Nanobody design against a DsrE family protein

The target is a DsrE family protein from the Terrabacteria group.

Target sequence: MNKNELNVLWTNGDPITSEHFLLLYTINAQKRGWFDQVNIIVWGSPAKLIIENKRIQELVKEAMAIGVNVSGCLHCAQELGVDKELEAMGIKLEYKGIPLTELIKGDHKLITI

Starting nanobody, numbered sequentially along the chain: QVQLVESGGSLVQPGGSLRLSCAASGRRVSRLTLGWFRQAPGKEREFVAAILWSDGETNYADSAKGRFTLSRDNTKNTVYLQMNSLKPDDTAVYYCAAVFAKVLVTEERYYYYWGQGTQVTVSS

In silico complex, binder last:
């Protein structure tokens, strides 16, 4: 089923790019059926952006509500001090080194924003 | 790429029954969450019921529970809303809506595709 799945590695902490590209595109891609499943992997400064920016947080909740899978890097979230807040939102945190490597090496659609 | 066409709205007496239909056409309609909403004159549009096409799981608003039943016909790509024990408060334009989601969403802002609506009037 990875044939029609989109994986987005979210590393850009800029709120303009995060709202007007990443979240706009992923929400619409799911809603309009452009992909069967959209997955977002939060890694780096966006972990703090989600917690600190109400507009970004609202859009992440909208994405999750329509079935976009949102997960993040546990180590990064712990270093940034936001792991508990992200888990409270329902964002699954785990060590992501091996899963990301498998996405890169495998037959998967992966973009980085 | 998805079109929704409602039908079956009419005038009925209180206590009566009515079946609404929503025919879906387009790509991958079996992956839709399909919902019914209604809007009475001067009121906000409100959620009535939703069905996840893939497994038939349903969710009903409190006002619909026990009186309304969703069903689907996969060969016709059609969802039915059977409305029993109709009351004047059920008078509204009923809208079929849909979204590619894996969950039963109940808020209209999550729905992307919309039909044109069908009028249901419950009056003596």
């Amino acid at each position: 089923m990875n044939k029609n799945e989109l994986n987005v590695l979210w590393t850009n902490g800029d709120p303009i790019t995060s709202e007007h590209f990443l979240l706009l595109y992923t929400i619409n891609a799911q809603k309009r059926g452009w992909f069967d499943q959209v997955n977002i992997i939060v890694w780096g400064s966006p972990a703090k952006l989600i917690i600190e920016n109400k507009r970004i947080q609202e859009l992440v909740k909208e994405a999750m509500a329509i079935g976009v899978n949102v997960s993040g890097c546990l180590h990064c979230a712990q270093e940034l001090g936001v792991d508990k807040e992200l888990e409270a939102m329902g964002i699954k945190l785990e060590y992501k080194g091996i899963p990301l490597t498998e996405l890169i090496k495998g037959d998967h659609k992966l973009i980085t924003i | 790429q998805v079109q929704l066409v409602e039908s079956g709205g009419s005038l009925v007496q209180p206590g009566g029954s009515l079946r609404l239909s929503c025919a879906a056409s387009g790509r991958r309609v079996s992956r839709l969450t399909l919902g019914w909403f209604r809007q009475a004159p001067g009121k906000e549009r409100e959620f009535v019921a939703a069905i996840l096409w893939s497994d038939g799981e349903t969710n009903y608003a409190d006002s619909a529970k026990g009186r309304f039943t969703l069903s689907r016909d996969n060969t016709k790509n059609t969802v039915y809303l059977q409305m029993n024990s109709l009351k004047p408060d059920d008078t509204a334009v009923y809208y079929c809506a849909a979204v590619f989601a894996k969950v039963l969403v109940t808020e209209e802002r999550y729905y992307y595709y919309w039909g044109q609506g069908t009028q249901v009037t419950v009056s003596s």

All structures here are computed, and each effect described reflects how a predicted interface is rated rather than any measurement.

What happens when the binder's Arg28 changes to Gly and Thr33 to Asp, both in CDR1?

Result: Predicted binding is reduced, and the model cannot place the nanobody reliably. Arg28 forms a salt bridge with target Asp36, which glycine cannot do, while Thr33 has no stable contact. Losing a positive charge and adding a negative one may be unfavorable near Asp36, but the two effects cannot be separated. The starting design remains the running best.

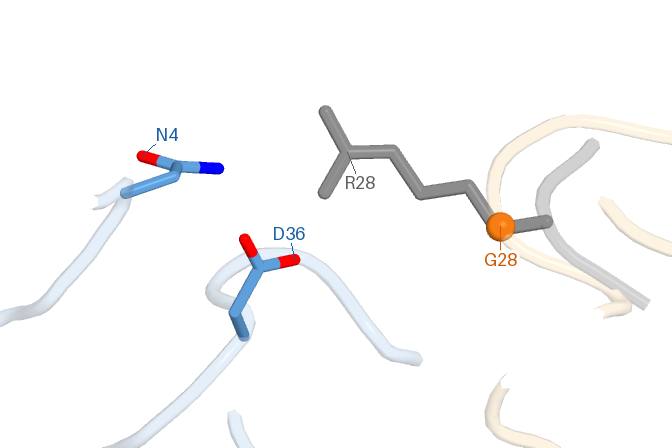
Arg28 to Gly near target Asn4 and Asp36, with the old side chain in gray, the new one in orange and target residues in blue. Each close-up shows one of several predicted models, with close polar atoms joined by dashes; the text follows the consensus of the predictions, so the two can differ.

What about changing the binder's Arg31 to Tyr in CDR1 and Phe100 to Met in CDR3?

Result: The pair gives a predicted loss, with no dependable binding geometry. Arg31 lies against target Asp36 and pairs with its charge. Phe100 rests on target Lys31, Arg32 and Gly33, and its backbone hydrogen bonds to Gln30 and the Lys31 backbone. Tyrosine lacks the charge and methionine lacks the flat ring, so either could be responsible. Both are dropped.

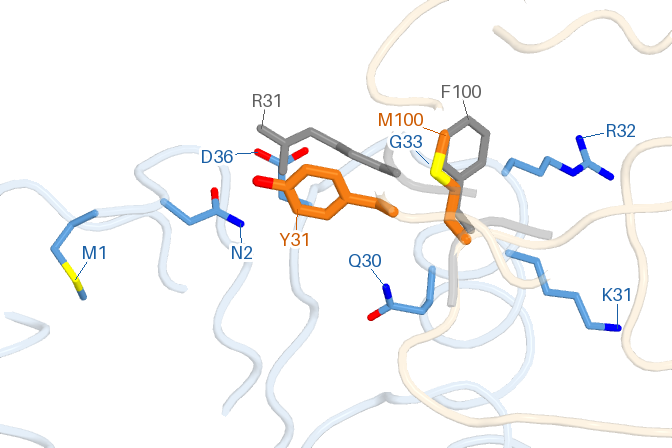
Arg31 to Tyr and Phe100 to Met, with target residues including Gln30, Lys31, Arg32, Gly33 and Asp36.

How does the binder respond to Arg109 to Phe in CDR3?

Result: The change is predicted to be damaging, leaving the nanobody's placement uncertain. Arg109 hydrogen bonds to target Lys31 through its backbone, which phenylalanine could also do, so that contact does not explain the loss. The running best keeps Arg109.

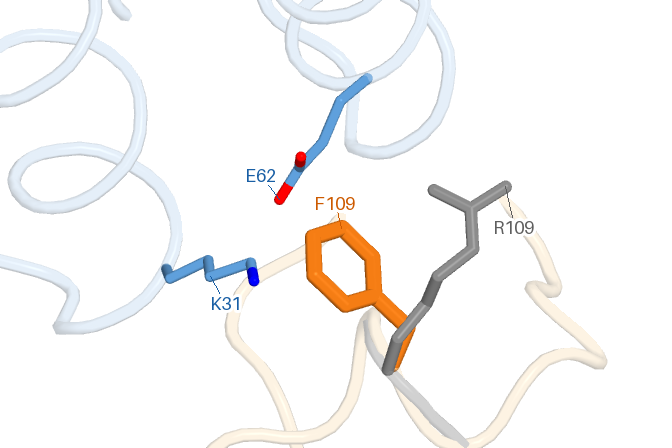
Arg109 to Phe, overlaid on the earlier design's pose, with target Lys31 and Glu62.

What does changing the binder's Val99 to Leu in CDR3 do?

Result: Predicted binding is reduced, and no convincing complex emerges. Val99 sits against target Lys31, whose long side chain offers a partly nonpolar surface. Leucine is also nonpolar but reaches farther, and the loop as it stands may not accommodate it. Val99 stays.

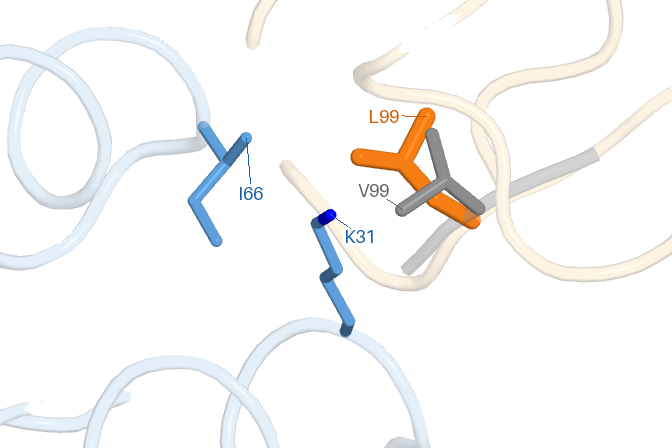
Val99 to Leu, with target Lys31 and Ile66.

What follows from changing the binder's Ala101 to Ser in CDR3?

Result: This brings a predicted gain. Alanine simply rests against target Ile66, in a helix. Serine keeps that contact and adds a hydrogen bond to the Ile66 backbone. Its hydroxyl probably helps anchor the loop while adding little bulk. Ser101 enters the running best.

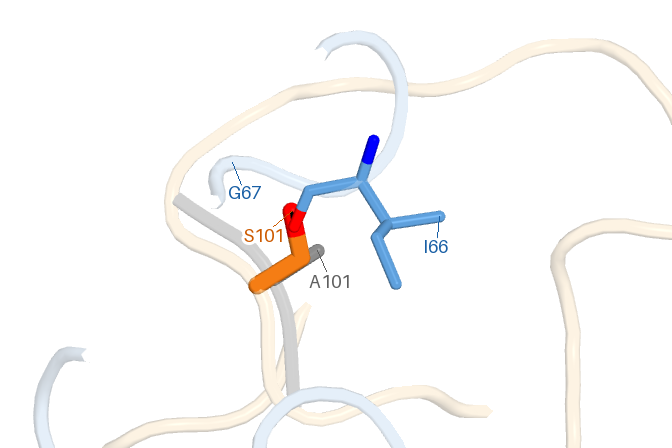
Ala101 to Ser, with target Ile66 and Gly67.

What if the binder's Arg31 changes to Lys?

Result: Predicted binding is essentially unchanged. Arginine packs against target Asp36 and forms a salt bridge, whereas lysine only grazes it. That close pairing therefore seems dispensable, at least with a positive charge retained and the binder's Arg28 still present. The running best keeps Arg31.

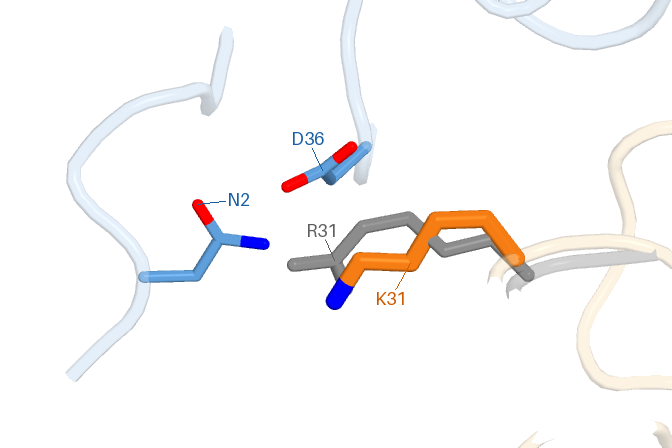
Arg31 to Lys, with target Asn2 and Asp36.

How does the binder fare with Tyr113 to Ile in CDR3?

Result: The outcome is a predicted loss. Tyr113 hydrogen bonds to the backbone of target Arg32, while isoleucine makes no lasting contact. A shorter side chain without a hydroxyl presumably cannot reach or satisfy that polar site. Tyr113 is retained.

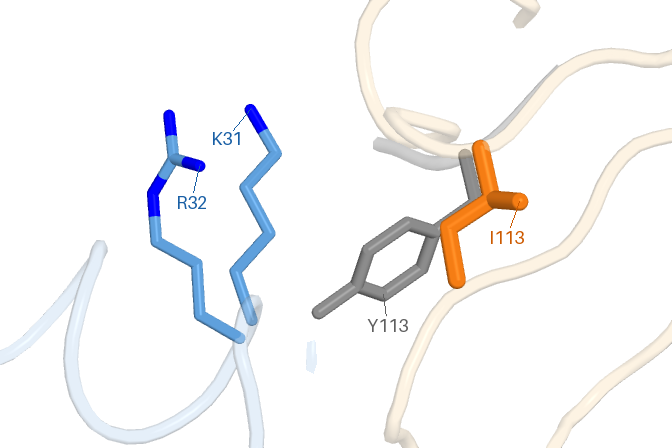
Tyr113 to Ile, with target Lys31 and Arg32.

What does Val99 to Leu do now that the binder carries Ser101?

Result: Predicted binding is improved. Where valine contacts only target Lys31, leucine reaches both Lys31 and Ile66, and binder Tyr112 also settles against Lys31. The gain comes despite lost hydrogen bonds from binder Phe100 to target Gln30, Arg109 to Lys31, and Tyr113 to Arg32.

Ser101 is the only difference from the earlier Leu99 trial, so the value of this change depends on its neighbor. The serine may hold the loop where leucine's extra length becomes useful. Leu99 is carried forward.

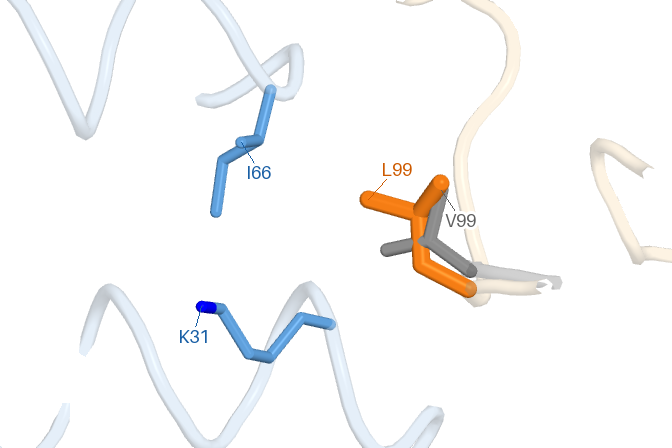
Val99 to Leu, with target Lys31 and Ile66.

What comes of changing the binder's Trp53 to Met in CDR2 and Glu107 to Ile in CDR3?

Result: Together they are predicted to be advantageous. Neither position contacts the target consistently, before or after, and a hydrogen bond from binder Arg28 to the backbone of target Gly33 disappears. The contacts do not account for the gain, and neither change can be credited alone. Both join the running best.

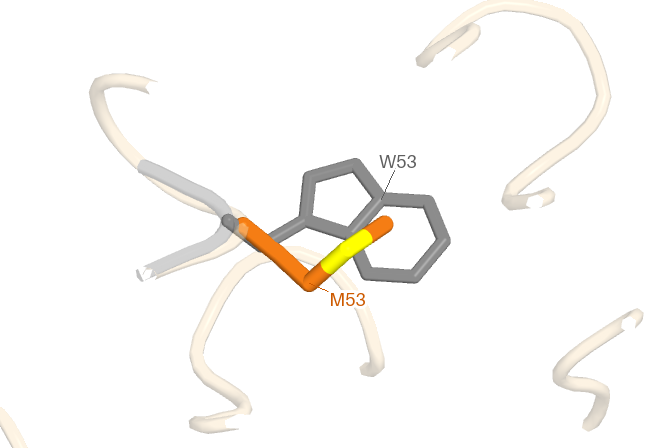
Trp53 to Met, with no target residue near enough to show.

What happens with the binder's Arg109 to Asn and Tyr112 to Trp, both in CDR3?

Result: Predicted binding is greatly reduced, and the model finds no trustworthy arrangement. Arg109 by now only brushes target Lys31, but Tyr112 lies against Lys31 and Arg32 and hydrogen bonds to Arg32. Tryptophan is bulkier and lacks the hydroxyl, which could disrupt that fit. However, replacing Arg109 alone also gave a predicted loss earlier, so either change may contribute. Neither is kept.

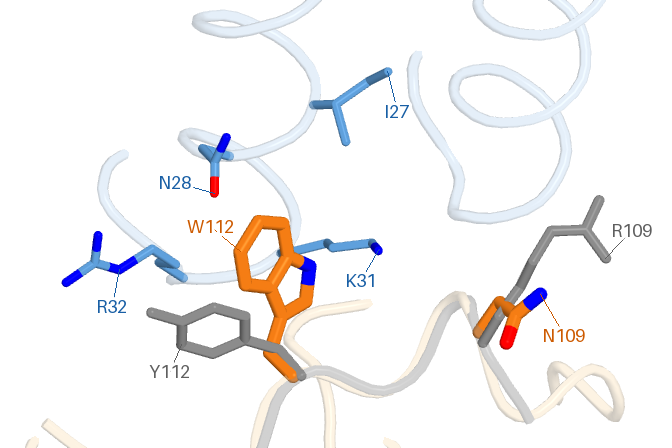
Arg109 to Asn and Tyr112 to Trp, overlaid on the earlier design's pose, with target Ile27, Asn28, Lys31 and Arg32.

What about the binder's Thr33 to Asn in CDR1 with Ser54 to Arg in CDR2?

Result: The pair yields a predicted gain. Neither the old nor the new side chains make persistent contact with the target. An indirect effect on loop shape or overall charge is possible, but the contacts offer no explanation and neither change is tested alone. Asn33 and Arg54 both go into the running best.

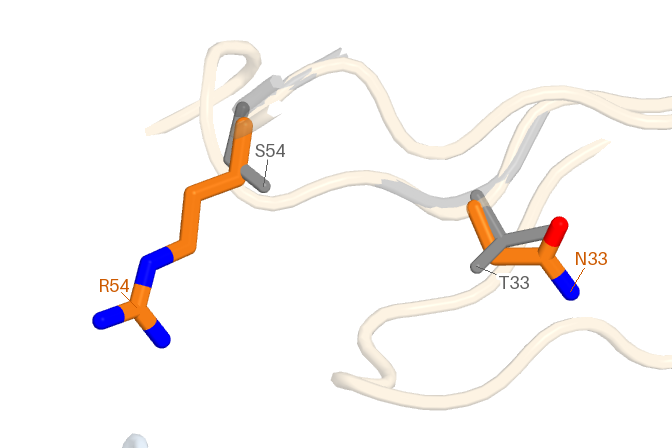
Thr33 to Asn and Ser54 to Arg, with no target residue near enough to show.

What is the effect of changing the binder's Ser101 to Gly?

Result: The predicted loss is large. Serine's hydrogen bond to the backbone of target Ile66 is gone, and glycine makes only a glancing contact with target Gln30. Elsewhere, binder Val103 stops packing against Ile66 and binder Arg31 against Asp36. Removing the side chain probably both releases an anchor and makes the loop more flexible. Ser101 stays.

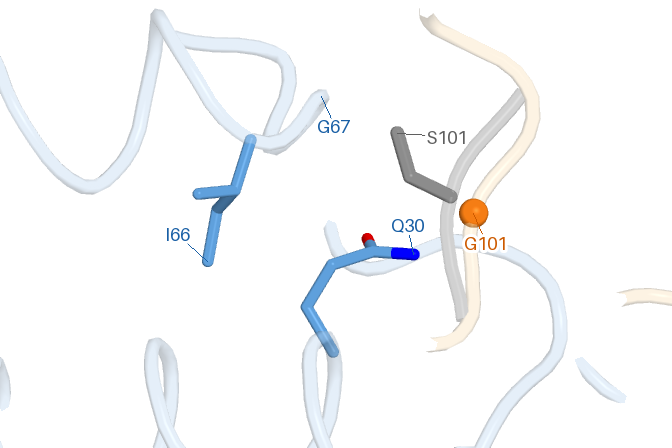
Ser101 to Gly, with target Gln30, Ile66 and Gly67.

How does the binder do with Ser101 to Ala and Lys102 to Arg in CDR3?

Result: Predicted binding is reduced. Alanine cannot make serine's hydrogen bond and only skims target Gln30 and Ile66. Lys102 lightly touches target Asp36 and Gln37, and arginine adds just a faint contact with Ile66. The missing hydroxyl is a plausible cause, given the other trials at position 101, though Arg102 may play a part. The running best is unaltered.

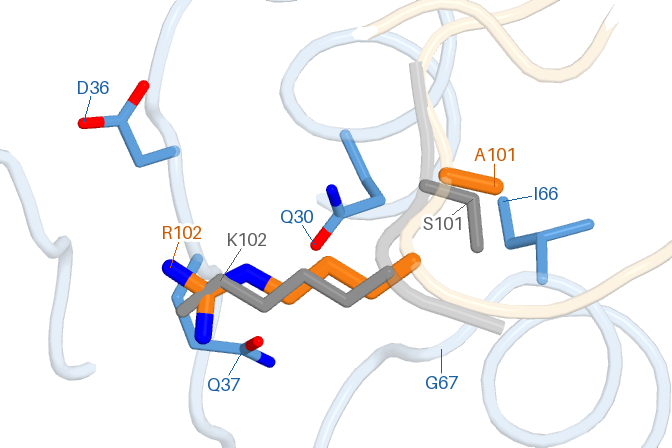
Ser101 to Ala and Lys102 to Arg, with target Gln30, Asp36, Gln37, Ile66 and Gly67.

What if the binder's Arg28 changes to Asn?

Result: The change is predicted to be tolerated, with no clear gain or loss. The salt bridge with target Asp36 disappears, and asparagine finds no regular partner. This suggests the bridge contributes little here, perhaps because binder Arg31 also serves Asp36. It also cautions against blaming the first trial's loss on that bridge alone. Arg28 is retained.

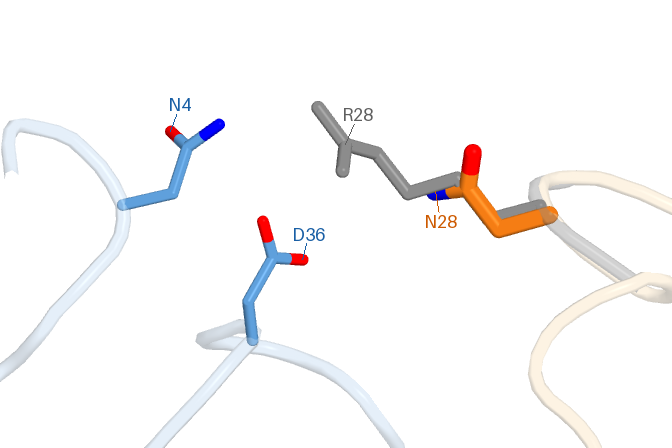
Arg28 to Asn, with target Asn4 and Asp36.

What does changing the binder's Tyr110 to Arg in CDR3 do?

Result: It is predicted to be severely damaging, and the nanobody has no well-defined position on the target. Tyr110 covers target Glu62, Ala65 and Ile66 along a helix, while its backbone hydrogen bonds to target Lys31. Arginine could in principle pair with Glu62, but a flexible, charged side chain seems a poor substitute for a ring on this largely nonpolar patch. Tyr110 stays.

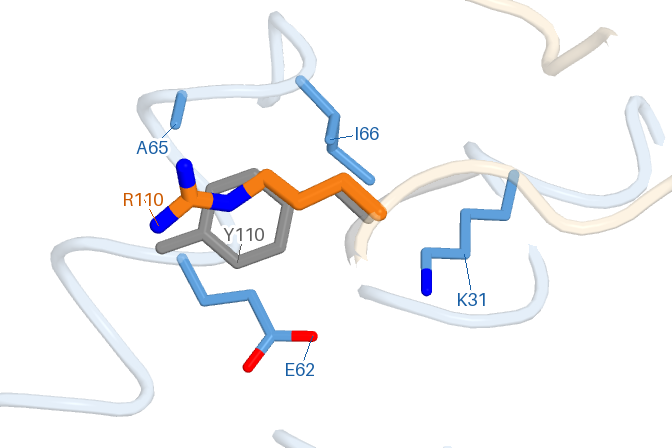
Tyr110 to Arg, with target Lys31, Glu62, Ala65 and Ile66.

And what happens when the binder's Tyr110 changes to Thr?

Result: Predicted binding is reduced, though less than with arginine. Threonine still packs against target Glu62 and Ile66, but loses the contact with Ala65 and the backbone hydrogen bond to Lys31. A new salt bridge from binder Arg109 to Glu62 does not make up the difference. The smaller side chain probably covers too little of the helix, and the running best keeps Tyr110.

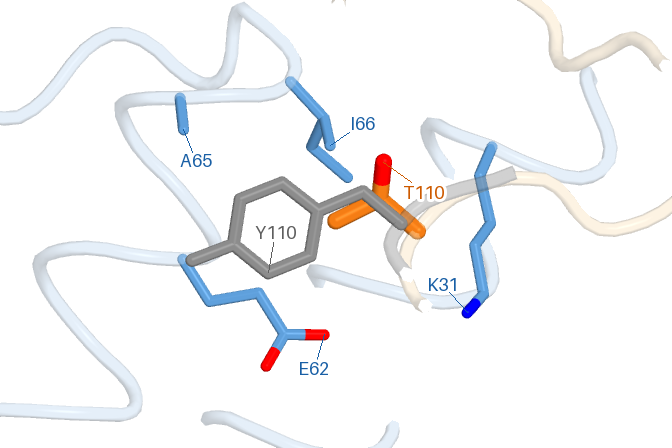
Tyr110 to Thr, with target Lys31, Glu62, Ala65 and Ile66.

The best design overall carries Thr33 to Asn, Trp53 to Met, Ser54 to Arg, Val99 to Leu, Ala101 to Ser and Glu107 to Ile. Its predicted binding is greatly improved over the start, although confidence in the modelled interface is only moderate.

Final sequence: QVQLVESGGSLVQPGGSLRLSCAASGRRVSRLNLGWFRQAPGKEREFVAAILMRDGETNYADSAKGRFTLSRDNTKNTVYLQMNSLKPDDTAVYYCAALFSKVLVTIERYYYYWGQGTQVTVSS

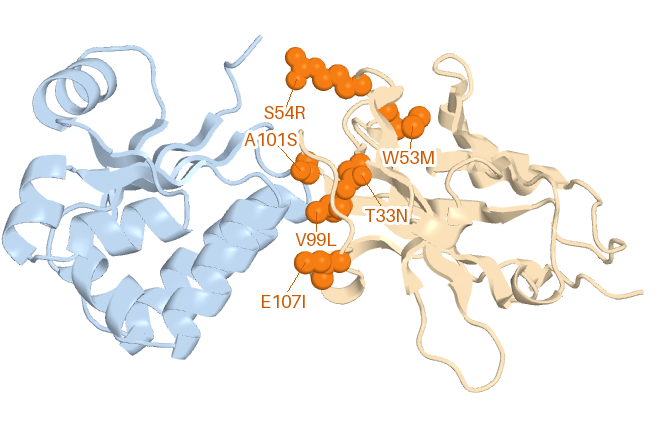
The whole final complex, with the target in pale blue, the binder in pale orange and the side chains that differ from the start as orange spheres.

What does this target want from a binder?

The predictions favor a CDR3 that packs across two helical patches on the target, one around Lys31 and Arg32 and the other formed by Glu62, Ala65 and Ile66. On the binder, they favor serine at 101 to hydrogen bond with the Ile66 backbone and, with that serine in place, leucine at 99 to span Lys31 and Ile66. Tyrosine is preferred at 110, where its ring covers the second patch. Binder Phe100 and Tyr112 lie over the first patch and Val103 rests on Ile66 and Gly67, though none of these is tested alone.

The binder's Arg28 and Arg31 pair with target Asp36, but this edge appears more forgiving, accepting Asn28 or Lys31 individually. Met53 with Ile107, and Asn33 with Arg54, are favored as pairs for reasons the contacts do not reveal.

The predictions argue against removing the hydroxyl at binder position 101, introducing Leu99 alongside Ala101, and replacing Tyr110 with a small or positively charged residue. They also disfavor Phe109 and Ile113, both tried only in earlier designs, and the pairs Gly28 with Asp33, Tyr31 with Met100, and Asn109 with Trp112.